Mutating a minibinder against a ribonuclease P protein

The target is the ribonuclease P protein component from Candidatus Falkowbacteria.

Target sequence: MLPKANRLLKKEDFQKAWKGGGSFYTKNLGFKLRKTTNTTLKLGVVVSNKISKLATVRNKIKRQIREAVHSHIKDIAPGGYDLVIIALPNILKKPLEDIRKDVVIALNCFKILKK

Starting binder: HPPPPKTPEEAIAQFDRFRSRVFATGRASDRIFDILVDGLVDVKAGAESGLLDALERMRPVDPDLAREVAEVMARQ

Folding the sequences together gives this model.
């Protein structure tokens, strides 16, 4: 489970990441990254009602995305990052494994993996 | 009236510029943020009019913001 210390809490911080951060898209997810002066990664996850009108489905997708990021958090280079992930329509009925693959691709694209 | 995009990649890039312009004003409310997220989802689903639809949804929420951004986007 992704700790609360690694979660973006304020909507303003979500917007800052979208304003000037780098963008990357896979089939299933949109990613925005902003480097910060903090020392940790902070993750915000957005799942629109347009993805599903069922709150249980949206909450499951949020949990899957958080788990995918959490499984790689030790692989992320030292530094402060705000990462916002937005679910895209293709994510419906995708298993956690597909979400993990998309996350790794994005982390590599942003050049924030160790080594 | 920004020009329609020719490809899905252009539609996404155009929407990202629109979103960045909205946030550059420093005035985006939570409702505006939600409209922009919905618009991105629509564009990624193939709705090439997603930018115009988002702009029209913004108009009743913050008409001054919507006008300002529409004017900037029309000049590209």
């Amino acid at each position: 489970m992704l700790p609360k210390a690694n979660r973006l809490l304020k909507k303003e911080d979500f917007q800052k990441a979208w304003k000037g951060g780098g963008s990357f898209y896979t089939k299933n997810l949109g990613f925005k990254l902003r480097k910060t002066t903090n020392t940790t990664l902070k993750l915000g996850v957005v799942v629109s009602n347009k993805i599903s009108k069922l709150a249980t489905v949206r909450n499951k997708i949020k949990r899957q995305i958080r788990e995918a990021v959490h499984s790689h958090i030790k692989d992320i280079a030292p530094g402060g990052y705000d990462l916002v992930i937005i679910a895209l329509p293709n994510i419906l009925k995708k298993p956690l494994e597909d979400i993990r693959k998309d996350v790794v691709i994005a982390l590599n694209c942003f050049k924030i993996l160790k080594k | 009236h920004p020009p329609p995009p020719k490809t899905p990649e252009e539609a996404i890039a155009q929407f990202d510029r629109f979103r960045s312009r909205v946030f550059a004003t420093g005035r985006a409310s939570d409702r505006i943020f939600d409209i922009l997220v919905d618009g991105l989802v629509d564009v990624k689903a193939g709705a090439e009019s997603g930018l115009l639809d988002a702009l029209e949804r913004m108009r009743p929420v913050d008409p001054d913001l919507a006008r300002e951004v529409a004017e900037v986007m029309a000049r590209q």

Every structure and every change in binding described here is computed rather than measured.

The first step combines Ser20Glu and Phe33Ala, and the variant is predicted to bind far more weakly than its parent, the starting binder. Ser20 only grazes the target's Lys19, but Phe33, on the second helix, nestles among the target's Lys11, Phe14, Gln15, Trp18 and Val46. The variant has no reliable bound structure. Trading that ring for a methyl group is the likelier cause, though the mutations come together.

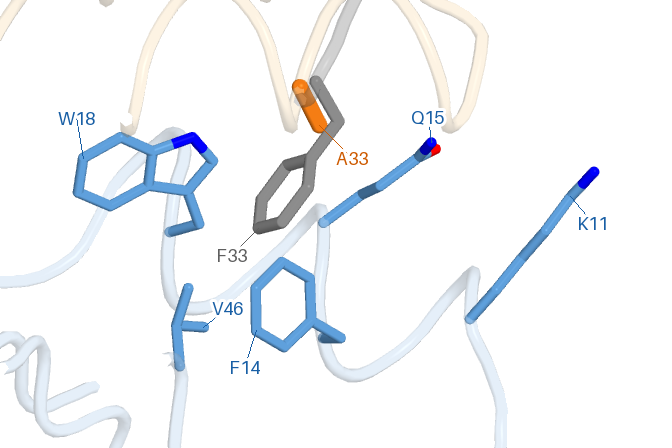
Phe33Ala beside the target's Phe14, Trp18 and Val46, with the old side chain gray, the new one orange and target residues blue. Here and below, any dashes link polar atoms that lie close in one sampled model; the text counts only contacts that most of the models share.

Asp16Gln with Ala28Glu is predicted to fall below the parent. On the first helix, Asp16 hydrogen-bonds to the target's Tyr25, whereas glutamine hardly reaches it, and the binder's Ile12 loses that ring too. In a loop, Glu28 gains a salt bridge to the target's Lys19, which apparently cannot make up for the loosened hold on the tyrosine.

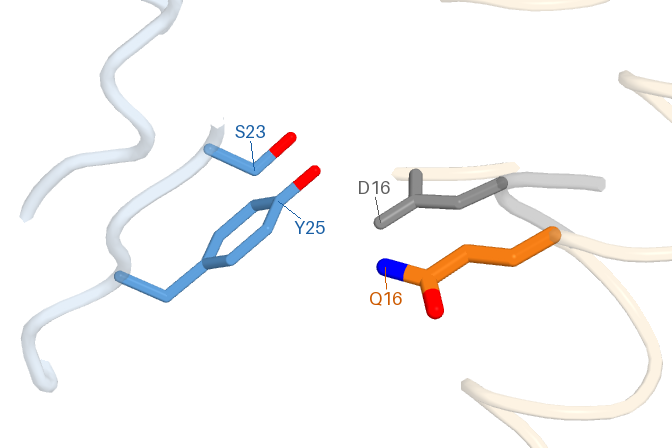
Asp16Gln with the target's Ser23 and Tyr25.

With Ser29Asp and Lys44Phe in place, the binder is expected to bind better, and this variant becomes the parent. Loop position 29 just brushes the target's Gln15 either way. On the second helix, Lys44 leans on the target's Leu88, while Phe44 reaches both Leu88 and Tyr25, and the binder's Leu40 now meets Leu88 too. A nonpolar ring plausibly suits this greasy patch better than a charged chain, although Asp29 may also contribute.

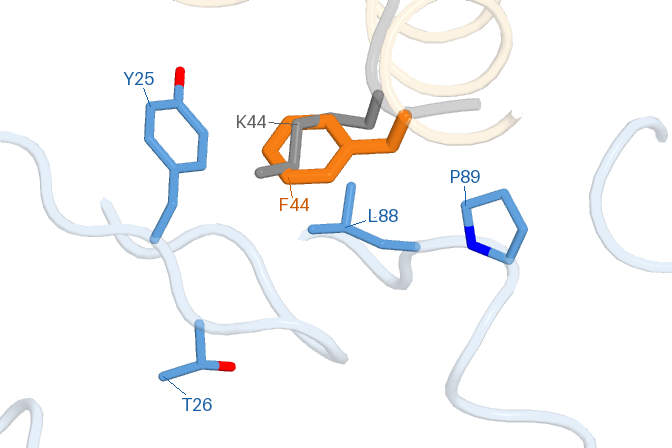
Lys44Phe near the target's Tyr25, Leu88 and Pro89.

Asp30Thr plus Phe44Leu is predicted to be highly detrimental. Leu44 keeps the same target partners, Tyr25 and Leu88. Thr30 still touches the target's Lys11 but drops a hydrogen bond that Asp30 makes to its Gln15. The binder's Asp16 also lets go of the target's Tyr25, and Phe33 of its Lys11. The losses are scattered, and neither mutation can be singled out.

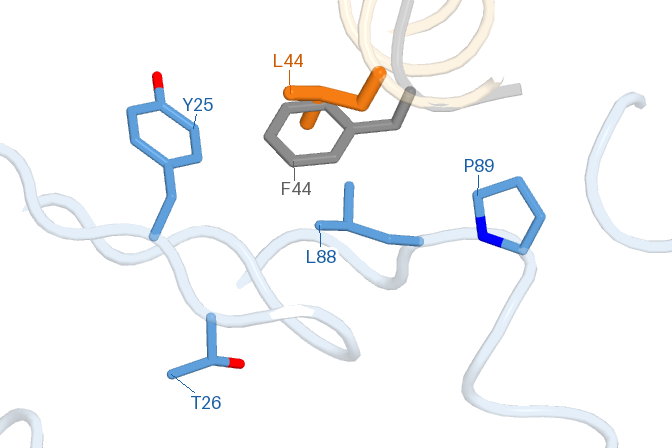
Phe44Leu near the target's Tyr25, Leu88 and Pro89.

Under Leu40His and Phe44Leu, the modelled interface becomes much weaker, and the binder cannot be placed with any certainty. In the parent, Leu40 rests against the target's Tyr25, Ile86 and Leu88. A polar imidazole probably fits poorly there, though Leu44 has now appeared in both this setback and the previous one.

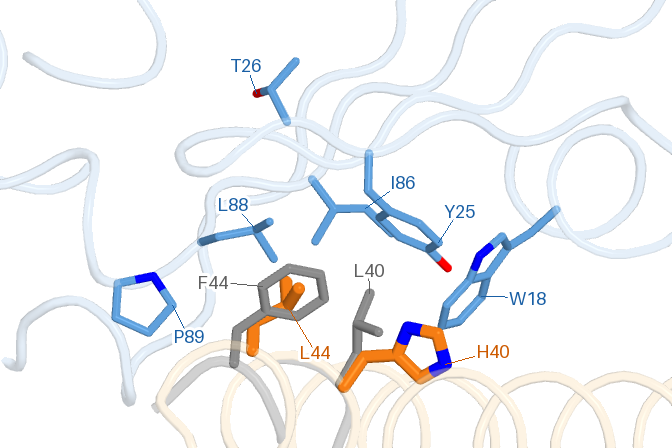
Leu40His and Phe44Leu overlaid on the parent's pose, near the target's Tyr25, Ile86 and Leu88.

In the Arg19Ala and Gly50Ala variant, predicted recognition of the target improves, and both mutations carry forward. Arg19, on the first helix, lies against the target's Trp18 and hydrogen-bonds to its backbone, but also brings a positive charge near the target's Lys32. Alanine keeps the side-chain contact without the charge, and the binder's Asp16 gains a salt bridge to that lysine and a hydrogen bond to that tryptophan. Relief of repulsion is a reasonable reading. Ala50 makes no lasting target contact, but could help by steadying the third helix.

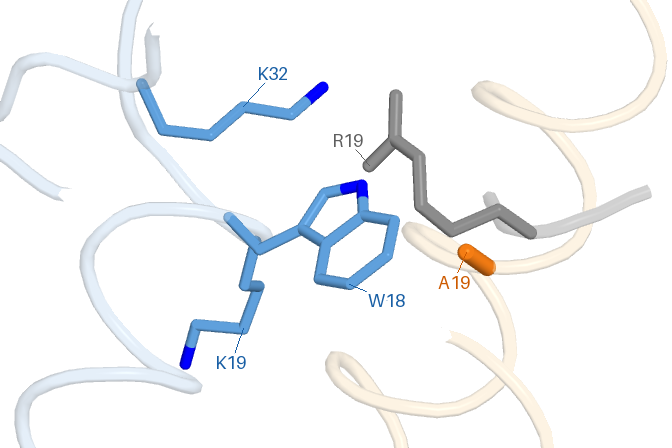
Arg19Ala with the target's Trp18, Lys19 and Lys32.

The variant carrying Phe23Leu and Glu48Ser is a far weaker predicted binder than the parent, with no dependable docking position. Phe23, on the first helix, covers the target's Gln15, Trp18 and Lys19, while Glu48 sits in a loop without a stable target partner. The smaller side chain at 23 is the obvious suspect, but a paired change cannot establish that.

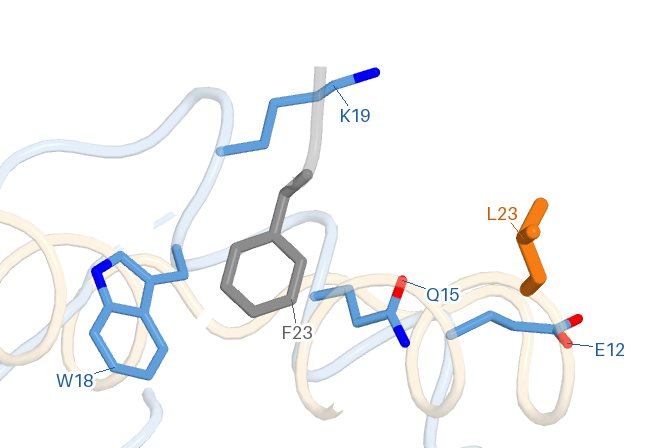
Phe23Leu overlaid on the parent's pose, near the target's Gln15, Trp18 and Lys19.

Val37Phe with Phe44Tyr lands far below the parent in the predictions. Val37, on the second helix, touches the target's Trp18 and Val46, and the bulkier Phe37 keeps only Val46. Tyr44 extends its reach to the target's Gly30 and Ile86. The binder's Glu9 picks up a hydrogen bond to the target's Tyr25, while Asp16 loses its own. The added bulk seems to shift the binder, so new contacts come at the cost of established ones.

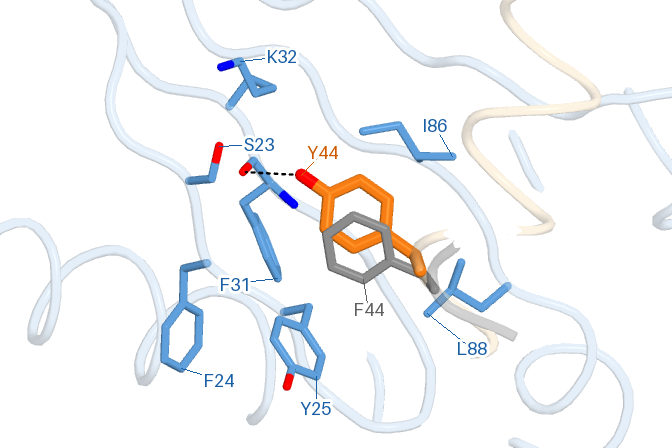
Phe44Tyr near the target's Tyr25, Ile86 and Leu88, with the parent overlaid on the variant's pose.

With Phe23Gln and Leu40Thr, the binder is expected to bind much worse, and no convincing complex emerges. Both original side chains touch the target's Trp18, and Leu40 also meets its Tyr25 and Ile86. Polar replacements presumably cover these surfaces poorly.

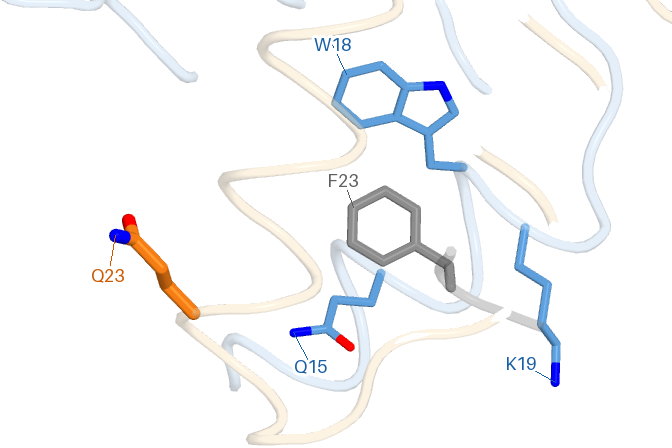
Phe23Gln overlaid on the parent's pose, near the target's Gln15, Trp18 and Lys19.

Phe23Leu, Glu48Ser and Ser49Thr together are predicted to harm binding severely. The bound arrangement is again uncertain. Ser49 is another loop residue with no regular target contact, and adding its mutation to the earlier pair brings no rescue.

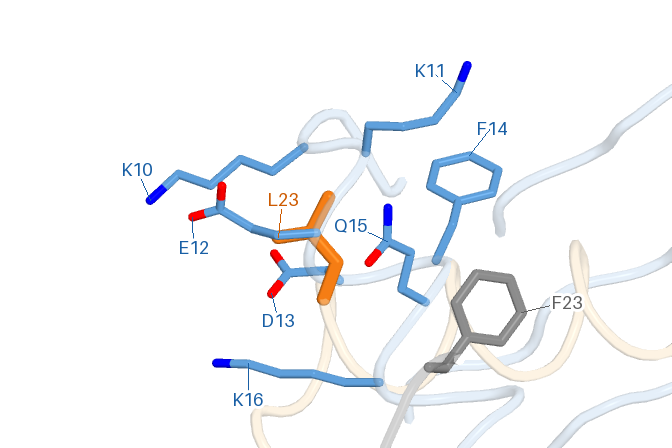
Phe23Leu overlaid on the parent's pose, with the target's Lys10 through Lys16.

Under Asp16Val, Phe23Leu and Phe33Arg, the computed interface weakens sharply and has no trustworthy geometry. Valine cannot reproduce the hydrogen bonds and salt bridge of Asp16. Arginine at 33 would put a positive charge on a largely nonpolar patch beside the target's Lys11. Either could account for the result, whatever Leu23 does.

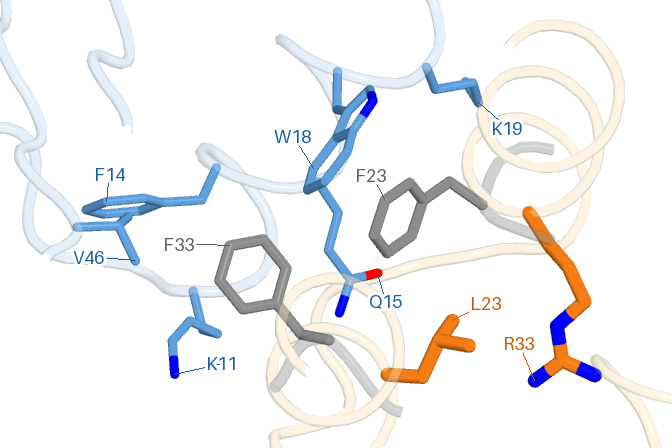
Phe33Arg and Phe23Leu overlaid on the parent's pose, near the target's Lys11, Phe14 and Trp18.

For Ala28Gly, Asp29Tyr and Phe33His, predicted recognition is far poorer than the parent's, with the binder's position unresolved. The backbone of Ala28 hydrogen-bonds to the target's Gln15, which Asp29 only skims, and glycine may loosen this loop. Histidine keeps a ring at 33, but a smaller, more polar one that may suit the target's Phe14 and Val46 less well.

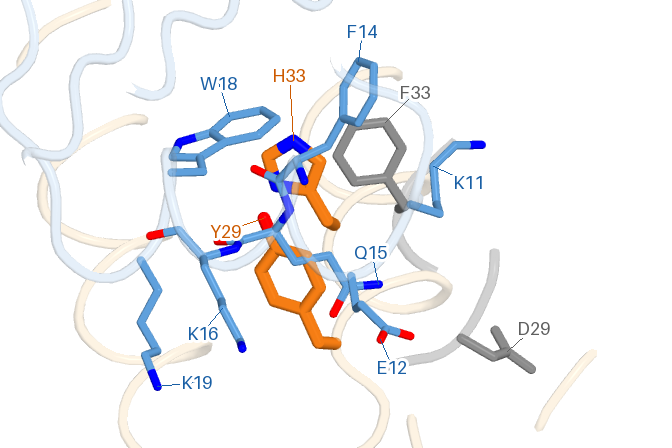
Phe33His and Asp29Tyr overlaid on the parent's pose, near the target's Phe14, Gln15 and Trp18.

The Phe44Ile and Ser49Asn variant is predicted to bind about as well as the parent, which stays in place. Ile44 still meets the target's Tyr25 and Leu88, and Asn49 finds no consistent partner. The binder's Ala19, Val37 and Leu40 slip off the target's Trp18 at no clear cost. Position 44 apparently does not require an aromatic ring.

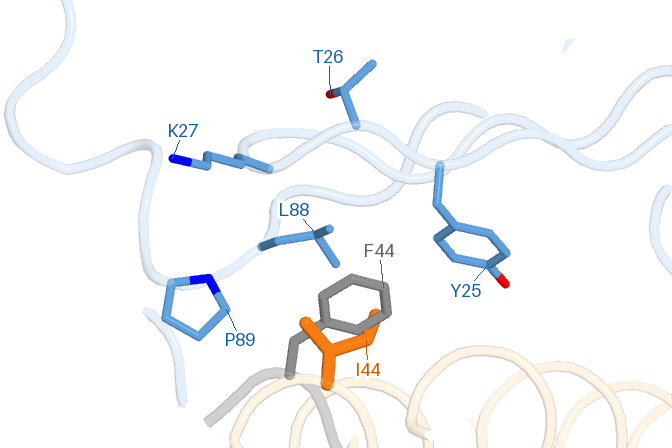
Phe44Ile near the target's Tyr25, Leu88 and Pro89.

Ile12Met, Asp16Val and Leu36Arg place the binder far below the parent in predicted binding, without a credible bound pose. Ile12 and Asp16 both contact the target's Tyr25, and Leu36, on the second helix, lies at the edge of its Trp18. The variant removes an acid and adds a base opposite a lysine-rich surface, which is probably unfavorable.

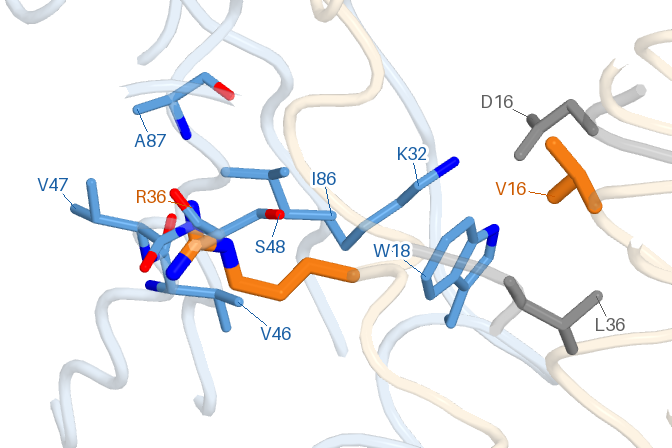
Asp16Val and Leu36Arg overlaid on the parent's pose, near the target's Trp18, Lys32 and Val46.

With Phe15Tyr, Phe23Leu and Ser49Thr, the binder is expected to bind better, and all three pass into the new parent. Leu23 keeps the phenylalanine's contacts with the target's Gln15, Trp18 and Lys19. Tyr15, on the first helix, now brushes the target's Trp18, while Thr49 has no persistent contact. The binder's Leu36 settles against that tryptophan, and Leu40 regains the target's Leu88.

Leucine is therefore acceptable at 23 in the right company. The earlier variant with Leu23 and Thr49 differs only in having Ser48 and lacking Tyr15. Losing Glu48 may hurt, Tyr15 may help, or both, and the contacts do not settle which.

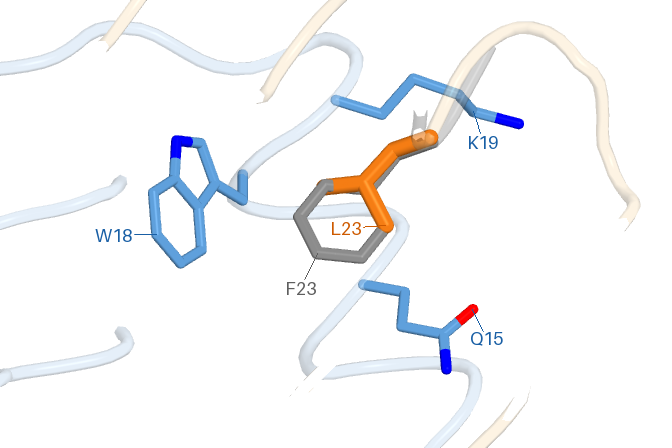
Phe23Leu with the target's Gln15, Trp18 and Lys19.

Asp16Thr with Asp30Glu is predicted to be strongly detrimental. In this parent, Asp16 hydrogen-bonds to the target's Trp18, Ser23 and Tyr25 and pairs with its Lys32. Threonine retains only a nonpolar contact with Tyr25. Glu30 gains a salt bridge to the target's Lys11, but that seemingly cannot replace the lost network.

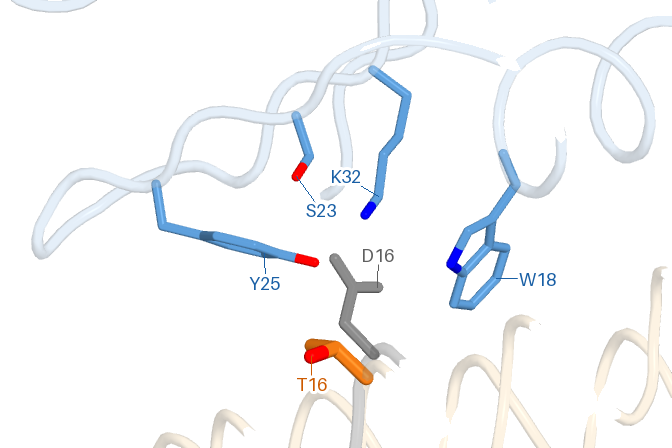
Asp16Thr with the target's Trp18, Ser23, Tyr25 and Lys32.

Under Leu40Glu, Asp42Ser and Ala45Met, all on the second helix, the modelled interface becomes much weaker. Glu40 forms a hydrogen bond to the target's Tyr25 and a salt bridge to its Lys32, but abandons its Ile86 and Leu88. Ser42 gives up the salt bridge from Asp42 to the target's Lys50, while Met45 settles against that lysine and the target's Pro89. Burying a carboxylate is costly, and the new contacts probably fail to repay both that and the lost salt bridge.

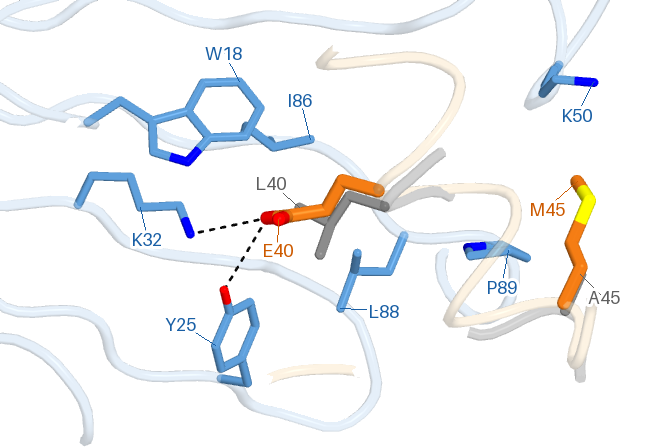
Leu40Glu and Ala45Met near the target's Tyr25, Lys32, Lys50 and Pro89.

The best design overall carries Phe15Tyr, Arg19Ala, Phe23Leu, Ser29Asp, Lys44Phe, Ser49Thr and Gly50Ala. It is predicted to bind far better than the starting binder, with a confidently modelled interface.

Final binder: HPPPPKTPEEAIAQYDRFASRVLATGRADDRIFDILVDGLVDVFAGAETALLDALERMRPVDPDLAREVAEVMARQ

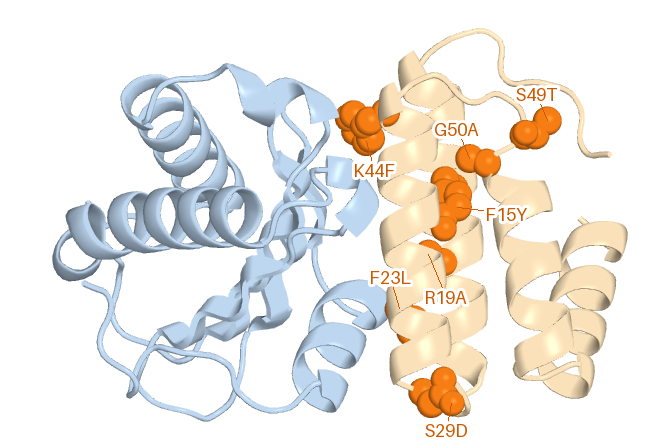
The final complex, with the target pale blue, the binder pale orange and side chains that differ from the start as orange spheres.

Against this target, the predictions favor a nonpolar face on the binder's second helix. That means phenylalanine at 33 against the target's Phe14, Trp18 and Val46, a compact valine at 37, and leucine at 40 spanning the target's Trp18, Tyr25, Ile86 and Leu88. Position 44 does well with phenylalanine and tolerates isoleucine, though the variants with leucine or tyrosine there fare badly.

On the first helix, the predictions favor aspartate at 16, bonded to the target's Trp18, Ser23, Tyr25 and Lys32, with a small neutral residue at 19. Position 23 takes phenylalanine or, depending on the rest of the sequence, leucine. Along the rim, the binder's Asp30, Asp38 and Asp42 meet the target's Lys11, Ser48 and Lys50, although Asp38 is never varied.

Because mutations always come in groups, these preferences are inferences. The predictions argue against replacing Asp16, putting polar side chains at 33 or 40, and bringing positive charge near the target's Lys32. They also caution against dropping Glu48 just because it shows no steady contact, and against giving up an established contact for a new salt bridge.